# Reading a minibinder's interface with a Bacillales Aha1-like protein

Our target is a protein from Bacillales that contains an Activator of Hsp90 ATPase homologue 1/2-like C-terminal domain. The site we are looking at spans strands, loops and helices, with hydrophobic patches set among many acidic side chains.

Here is the target sequence: MIAQIQRNESGYIAEFKRELNHPAYKVWAMLIDNKRLKEWFPELEVKELGNGGMILFDMQDGTYEEMPILDYVEGKVLEFVWGEDKVRFEIHADETGETSTLLLSEKITFLTDHTPKDLAGWHVCLDAIETLLNGRALTESKEEWDHWYPQYVEALKPLQ

And here is our starting minibinder, 93 residues long: MRQYEYDPDDGGSLRKGFLILEFEQDKETVLKFKEKVKQYYRDRGKEIEVDYENIDGRNYLYVDFENFRVIRNVKDLLKEEGIEGVKISPRMY

This is the structural model for those sequences.
Amino acid sequence: MIAQIQRNESGYIAEFKRELNHPAYKVWAMLIDNKRLKEWFPELEVKELGNGGMILFDMQDGTYEEMPILDYVEGKVLEFVWGEDKVRFEIHADETGETSTLLLSEKITFLTDHTPKDLAGWHVCLDAIETLLNGRALTESKEEWDHWYPQYVEALKPLQ
Amino acid sequence: MRQYEYDPDDGGSLRKGFLILEFEQDKETVLKFKEKVKQYYRDRGKEIEVDYENIDGRNYLYVDFENFRVIRNVKDLLKEEGIEGVKISPRMY
């Protein structure tokens, strides 16, 4: 299921929701432990956690883009700068503590022809997180992104 | 696999994304740079997508890539043209 995308007062918001058969602490590690992060988004690195902390994007030329952490609640919330946008992860444990809901929202300042590419990228990232949590290796498949990208193009049409 | 033998970029570098360039320069300068990037790749047998946008009075280029060397090449072209103050933000997909 693709993200739910809506206009708001300051731009747009895309909201992804994933129900995961894993406890919150394991889901959290996927976001903040550099060994786990490297498995699904190798260009990202946590430099310093917490409010006022920093995530780095390795541009693979000896330089990095710095992405400040904008909101942080240990085990529950990680929000950081994403270019002109913001991405926010929230984790909600269920009543048993055995399953979790992972929410990803992107606050989008302006829609462009590249917005659906970015959203399809996040979609694939969330699928990768779930695959890794389930103990499976990621497989090389350019077809997954190609499957989702047109659906995000269509979902964004009514908002333009 | 024939579709991968002719990648002029290193085969271990297949990562799709796009680069967001936020310029302080005027539209004419930015559009000229857009064409320079496209020509750089055409000279090397490749088509590259570069889109121009003006957002809130600022000029942007969006450069699609399938290899991280595009980032370095764009930075080198900016330096060659003497264009400074460009904020560069990559996205992966």

Every structure here is computed, and every verdict on binding is a prediction from the modeled interface, not a measurement. Substitutions are always in the binder, and we compare each variant with the parent sequence, meaning the best design so far.

## 1. S89T

We begin on the binder's fourth strand, where S89T replaces a serine that hydrogen-bonds to target Glu65. The variant is a comparable predicted binder. Threonine gives up that bond and rests against target Gly83, perhaps an even trade. We keep the serine.

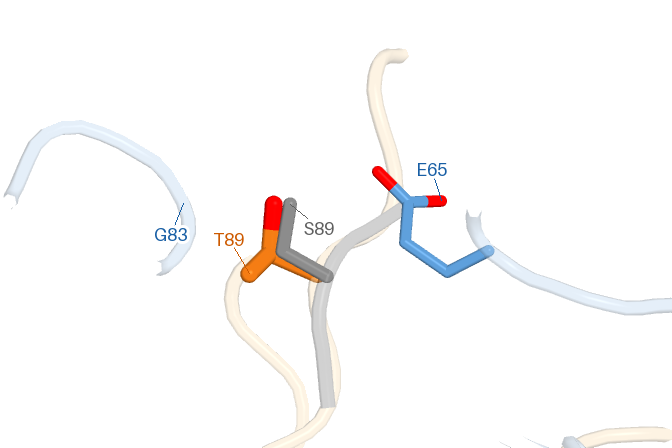
S89T is shown with target Glu65 and Gly83, the old side chain in gray, the new one in orange and target residues in blue. Only one of the repeated predictions is pictured each time, with dashes for its possible hydrogen bonds; the description keeps to bonds found in a majority of the models.

## 2. Y62F

On the third strand, Y62F removes the hydroxyl from a ring lying against target Thr112 and His114. This gives a better predicted binder, which becomes the parent sequence. Phenylalanine keeps both contacts, and binder Tyr93 gains a hydrogen bond to target Lys117, though some contacts elsewhere disappear. The ring seems to be what matters, and the hydroxyl may be costly to bury.

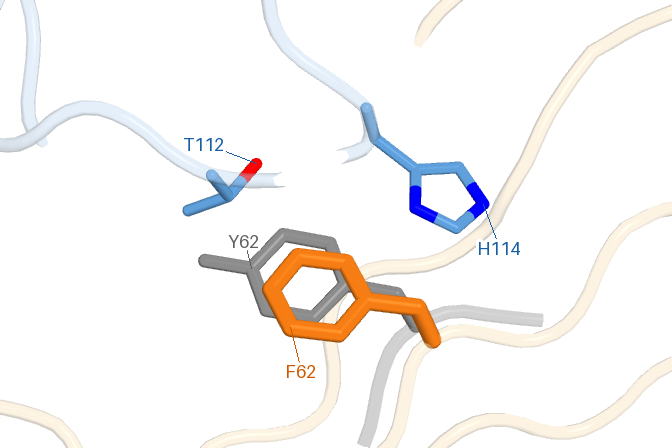
Y62F is shown with target Thr112 and His114.

## 3. R72K

In the second helix, R72K shortens a positive side chain that leans on target Asp61. As a predicted binder, the variant is about level with the parent sequence. Lysine offers the same charge and the same contact, which probably explains the tie. Arginine stays.

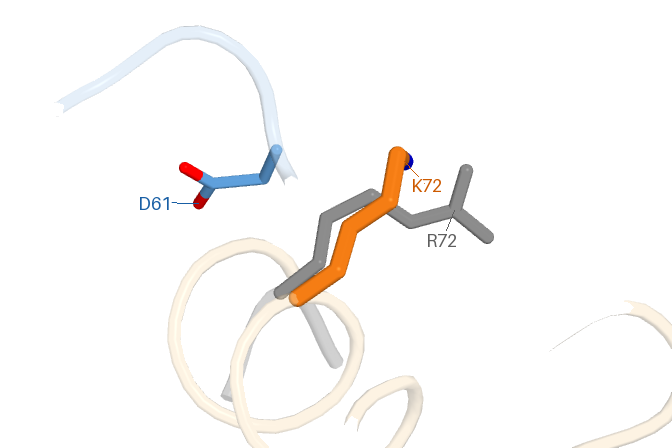
R72K is shown beside target Asp61.

## 4. D64H/I71R

Now consider D64H/I71R. Binder Asp64, on the third strand, hydrogen-bonds to target His114 and forms a salt bridge with Lys117. Binder Ile71, in the second helix, grazes target Met59 and Asp61.

The result is a far poorer predicted binder, and we drop it. The complex is too uncertain for us to read new contacts. Losing the salt bridge or crowding the methionine could be responsible, but we cannot separate the substitutions.

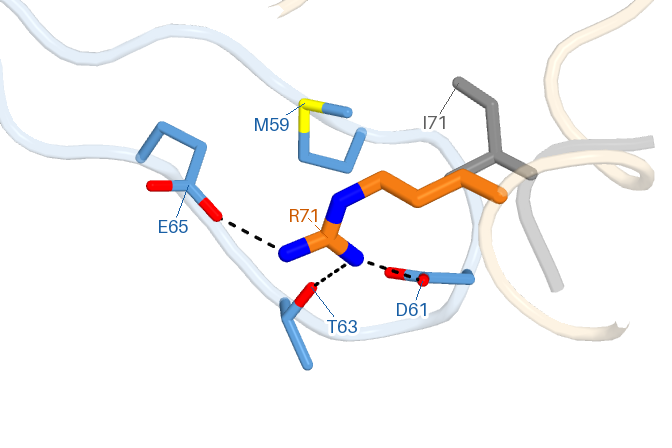
I71R is shown with target Met59, Asp61, Thr63 and Glu65.

## 5. R15F

R15F replaces a loop arginine that makes a salt bridge with target Glu43. This variant is a much poorer predicted binder, so arginine stays. Phenylalanine finds no stable partner, and several contacts elsewhere fall away. The likely lesson is that this acidic loop of the target calls for a complementary charge, which a ring cannot supply.

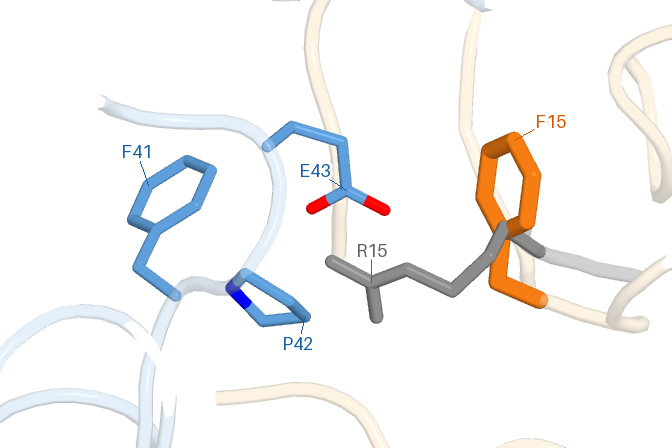
R15F is shown with target Phe41, Pro42 and Glu43.

## 6. K16R/E22K

K16R/E22K changes residues that sit near like charges: binder Lys16, in a loop by target Lys142, and binder Glu22, on the first strand by target Glu84. Together they make a better predicted binder, and both carry forward.

Arg16 remains near target Lys142, but now packs against it and forms a salt bridge with Asp146. Lys22 turns repulsion from target Glu84 into a salt bridge. Improved charge matching is a plausible explanation, although neither substitution can claim the gain alone.

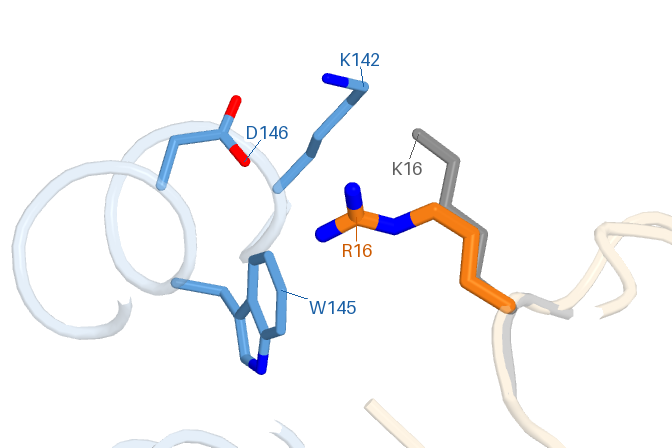
K16R is shown with target Lys142, Trp145 and Asp146.

## 7. K75L/P90R

With K75L/P90R, we change a second-helix lysine that pairs with target Asp61 and hydrogen-bonds to Thr63, along with a fourth-strand proline resting on target Phe57 and Met59. We get a far poorer predicted binder and keep neither substitution.

Leu75 only brushes target Asp61. Arg90 retains the proline's partners and adds a salt bridge to target Glu65. Apparently that cannot offset losing the lysine's polar contacts, the proline's rigidity, or both.

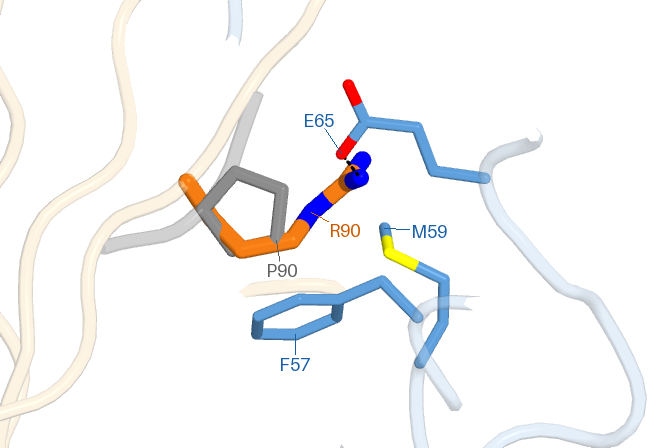
P90R is shown with target Phe57, Met59 and Glu65.

## 8. K75H/P90L

K75H/P90L revisits the same lysine, by target Asp61 and Thr63, and the same proline, on Phe57 and Met59. The variant is a poorer predicted binder, and the parent sequence stands.

His75 hydrogen-bonds to target Asp61 without a salt bridge, while Leu90 keeps the hydrophobic contacts. Preserving more of the original chemistry may explain why the drop is smaller than with K75L/P90R, but the positions remain entangled.

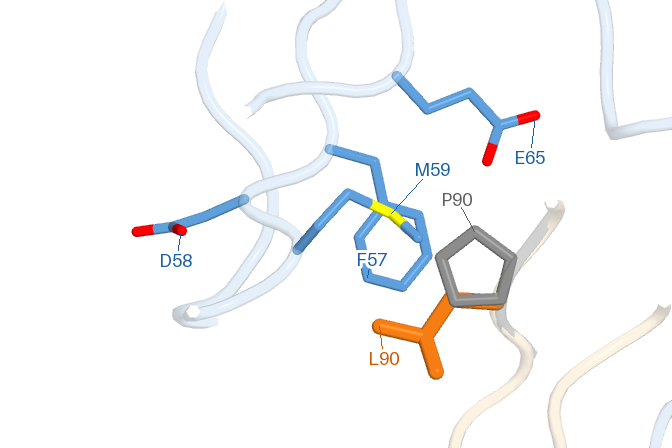
P90L is shown with target Phe57, Asp58, Met59 and Glu65.

## 9. F18L/D51Q

Next comes F18L/D51Q. Binder Phe18, on the first strand, lies across target His114, Lys117 and Asp118, while binder Asp51, on the second, just reaches His114. A poorer predicted binder results, and we set it aside.

Leu18 touches only target His114, and Gln51 makes no lasting contact. The broad ring probably covers this helix better than leucine does, though the other substitution may contribute.

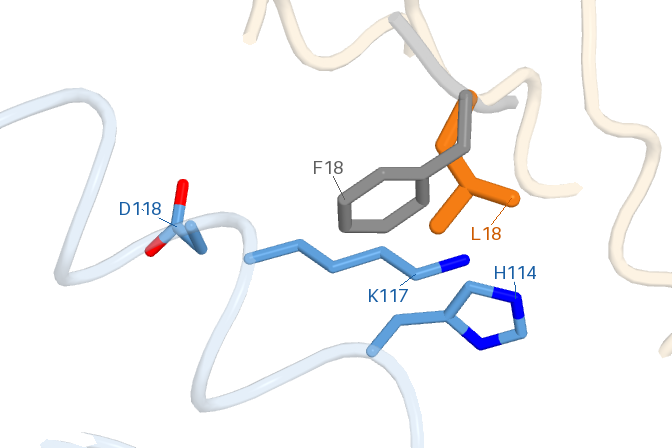
F18L is shown with target His114, Lys117 and Asp118.

## 10. K22N/D64Y

K22N/D64Y replaces the lysine paired with target Glu84 and the aspartate that engages target His114 and Lys117. The variant is neither a better nor a poorer predicted binder, so the parent sequence stays.

Asn22 hydrogen-bonds to target Glu84, and Tyr64 both packs against and hydrogen-bonds to the aspartate's former partners. These neutral interactions may compensate for the missing salt bridges.

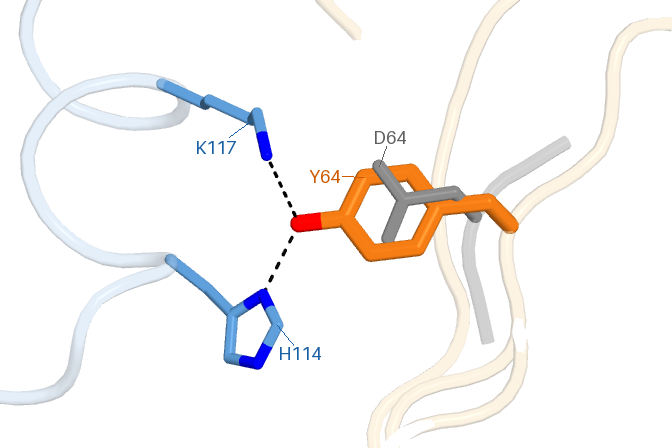
D64Y is shown with target His114 and Lys117.

## 11. E53Y

On the second strand, E53Y replaces a glutamate that touches target Thr112 and sits near the like-charged Asp113. We get a similar predicted binder and do not carry it forward. Tyrosine keeps the Thr112 contact and hydrogen-bonds to the backbone of Asp113. That looks favorable, so the local contacts do not explain the tie.

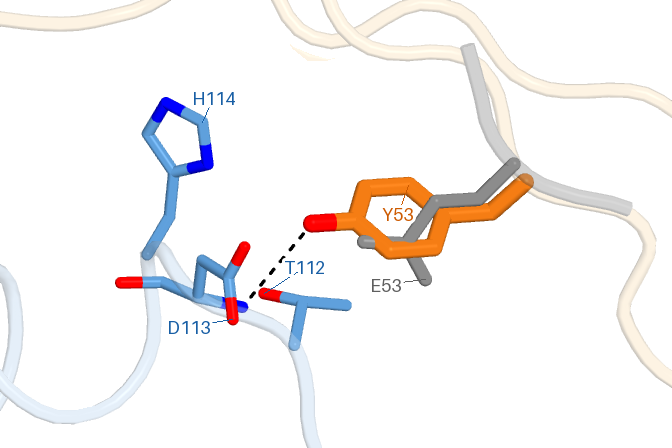
E53Y is shown with target Thr112, Asp113 and His114.

## 12. F68H/R91L

Now take F68H/R91L. Binder Phe68, in the second helix, rests on target Glu43 and Gln60. Binder Arg91, on the fourth strand, packs against target Trp82 and Asp118, hydrogen-bonds to the Trp82 backbone, and forms salt bridges with Asp85, Glu106 and Asp118.

As a predicted binder, this variant roughly matches the parent sequence, which we retain. His68 hydrogen-bonds to target Glu43 and still touches Gln60. Leu91 keeps only the packing, which may be the valuable part.

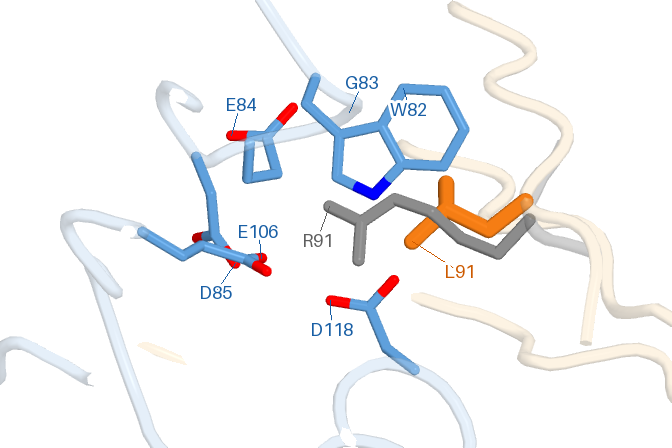
R91L, from F68H/R91L, is shown with target residues including Trp82, Asp85, Glu106 and Asp118.

## 13. R91L

R91L alone removes that arginine's network around target Trp82 and Asp118 while leaving binder Phe68 in place. It too is a comparable predicted binder, and the parent sequence is unchanged.

Leucine still lies against both target residues, so the previous tie needs no rescue by histidine. Perhaps the arginine's salt bridges only just repay the cost of stripping water from the charges.

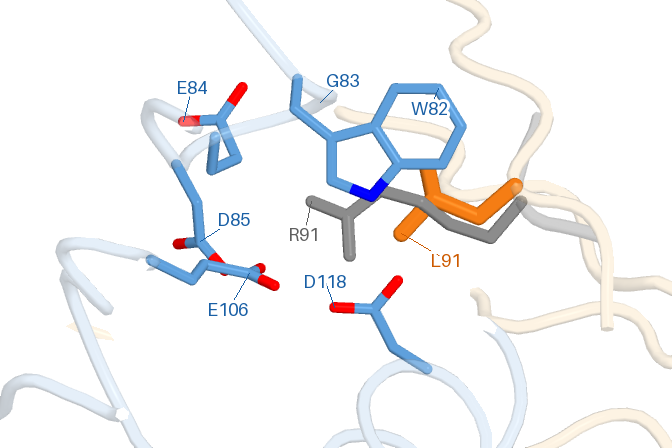
R91L alone is shown with target residues including Trp82, Asp85, Glu106 and Asp118.

## 14. F18Q/S89K

F18Q/S89K changes the ring covering target His114, Lys117 and Asp118, and the serine bonded to target Glu65. The pair yields a far poorer predicted binder, which we discard.

Gln18 touches and hydrogen-bonds to target His114 alone. Lys89 bonds to the target's Gly83 backbone and pairs with Glu84, while binder Lys87 loses its own bridge to that glutamate. Lost aromatic coverage would fit the F18L/D51Q result, but competition between the lysines may also matter.

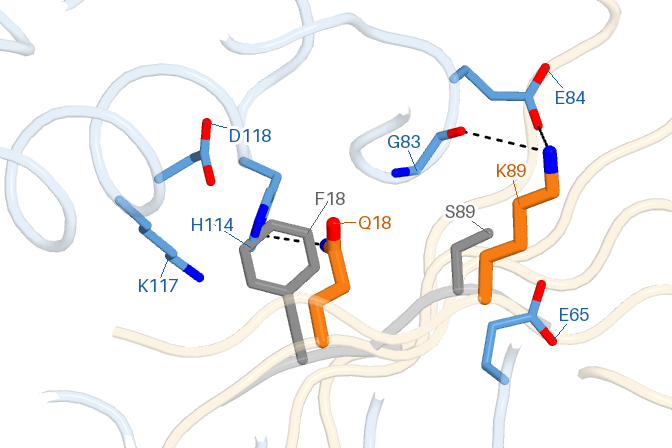
F18Q/S89K is shown with target Glu65, Gly83, Glu84, His114, Lys117 and Asp118.

## 15. I55L/M92V

I55L/M92V reshapes hydrophobic contacts. Binder Ile55, on the second strand, meets target Phe110, and binder Met92, on the fourth, meets target Phe41, Glu43 and Phe57. This is a better predicted binder, and we keep both substitutions.

Leu55 now reaches target Thr112 as well as Phe110. Val92 stays on target Phe41 and Phe57 but leaves Glu43. A closer nonpolar fit at either position could explain the gain.

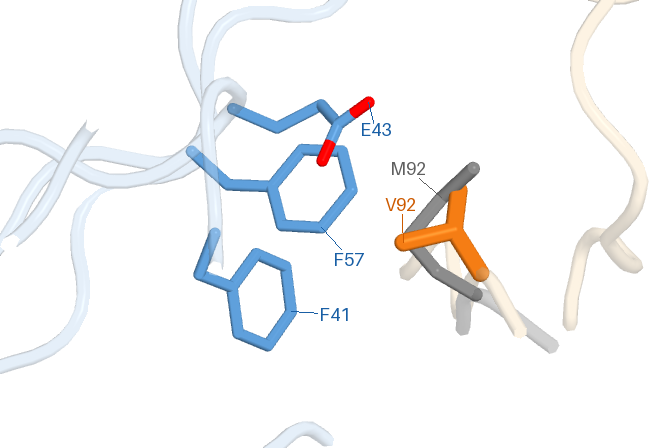
M92V is shown with target Phe41, Glu43 and Phe57.

## What the target asks of a binder

The best design overall carries K16R/E22K/I55L/Y62F/M92V and is a far better predicted binder than the start, with a confidently modeled interface.

Here is its sequence: MRQYEYDPDDGGSLRRGFLILKFEQDKETVLKFKEKVKQYYRDRGKEIEVDYENLDGRNYLFVDFENFRVIRNVKDLLKEEGIEGVKISPRVY

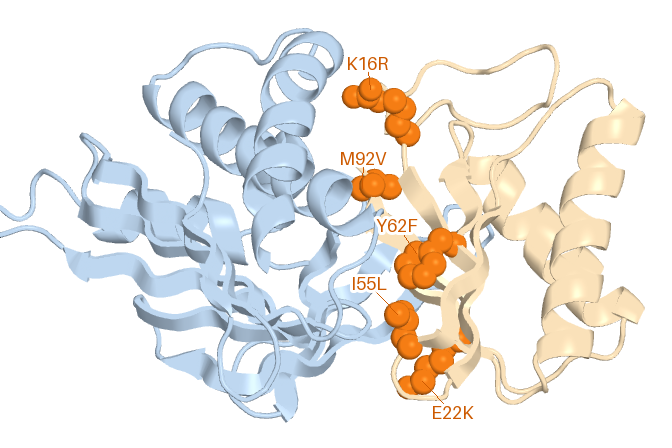
The whole complex shows the target in pale blue, the binder in pale orange and the side chains that differ from the start as orange spheres.

So what do the predictions favor? They favor nonpolar packing, with phenylalanines at binder positions 18 and 62 around target His114, leucine at 55 on Phe110, and proline at 90 and valine at 92 by Phe57. Around that packing, they favor positive side chains at binder positions 15, 16, 22 and 75, facing target Glu43, Asp146, Glu84 and Asp61, respectively. The evidence is cleanest for binder Arg15 and Phe62, since the others change only in pairs.

There is some freedom, as binder position 91 accepts leucine, and 64 accepts tyrosine alongside K22N. The predictions argue against trading the charge at 15 for a ring and, less directly, against giving up the ring at 18 or replacing Lys75 and Pro90 together, even when a new salt bridge appears in exchange.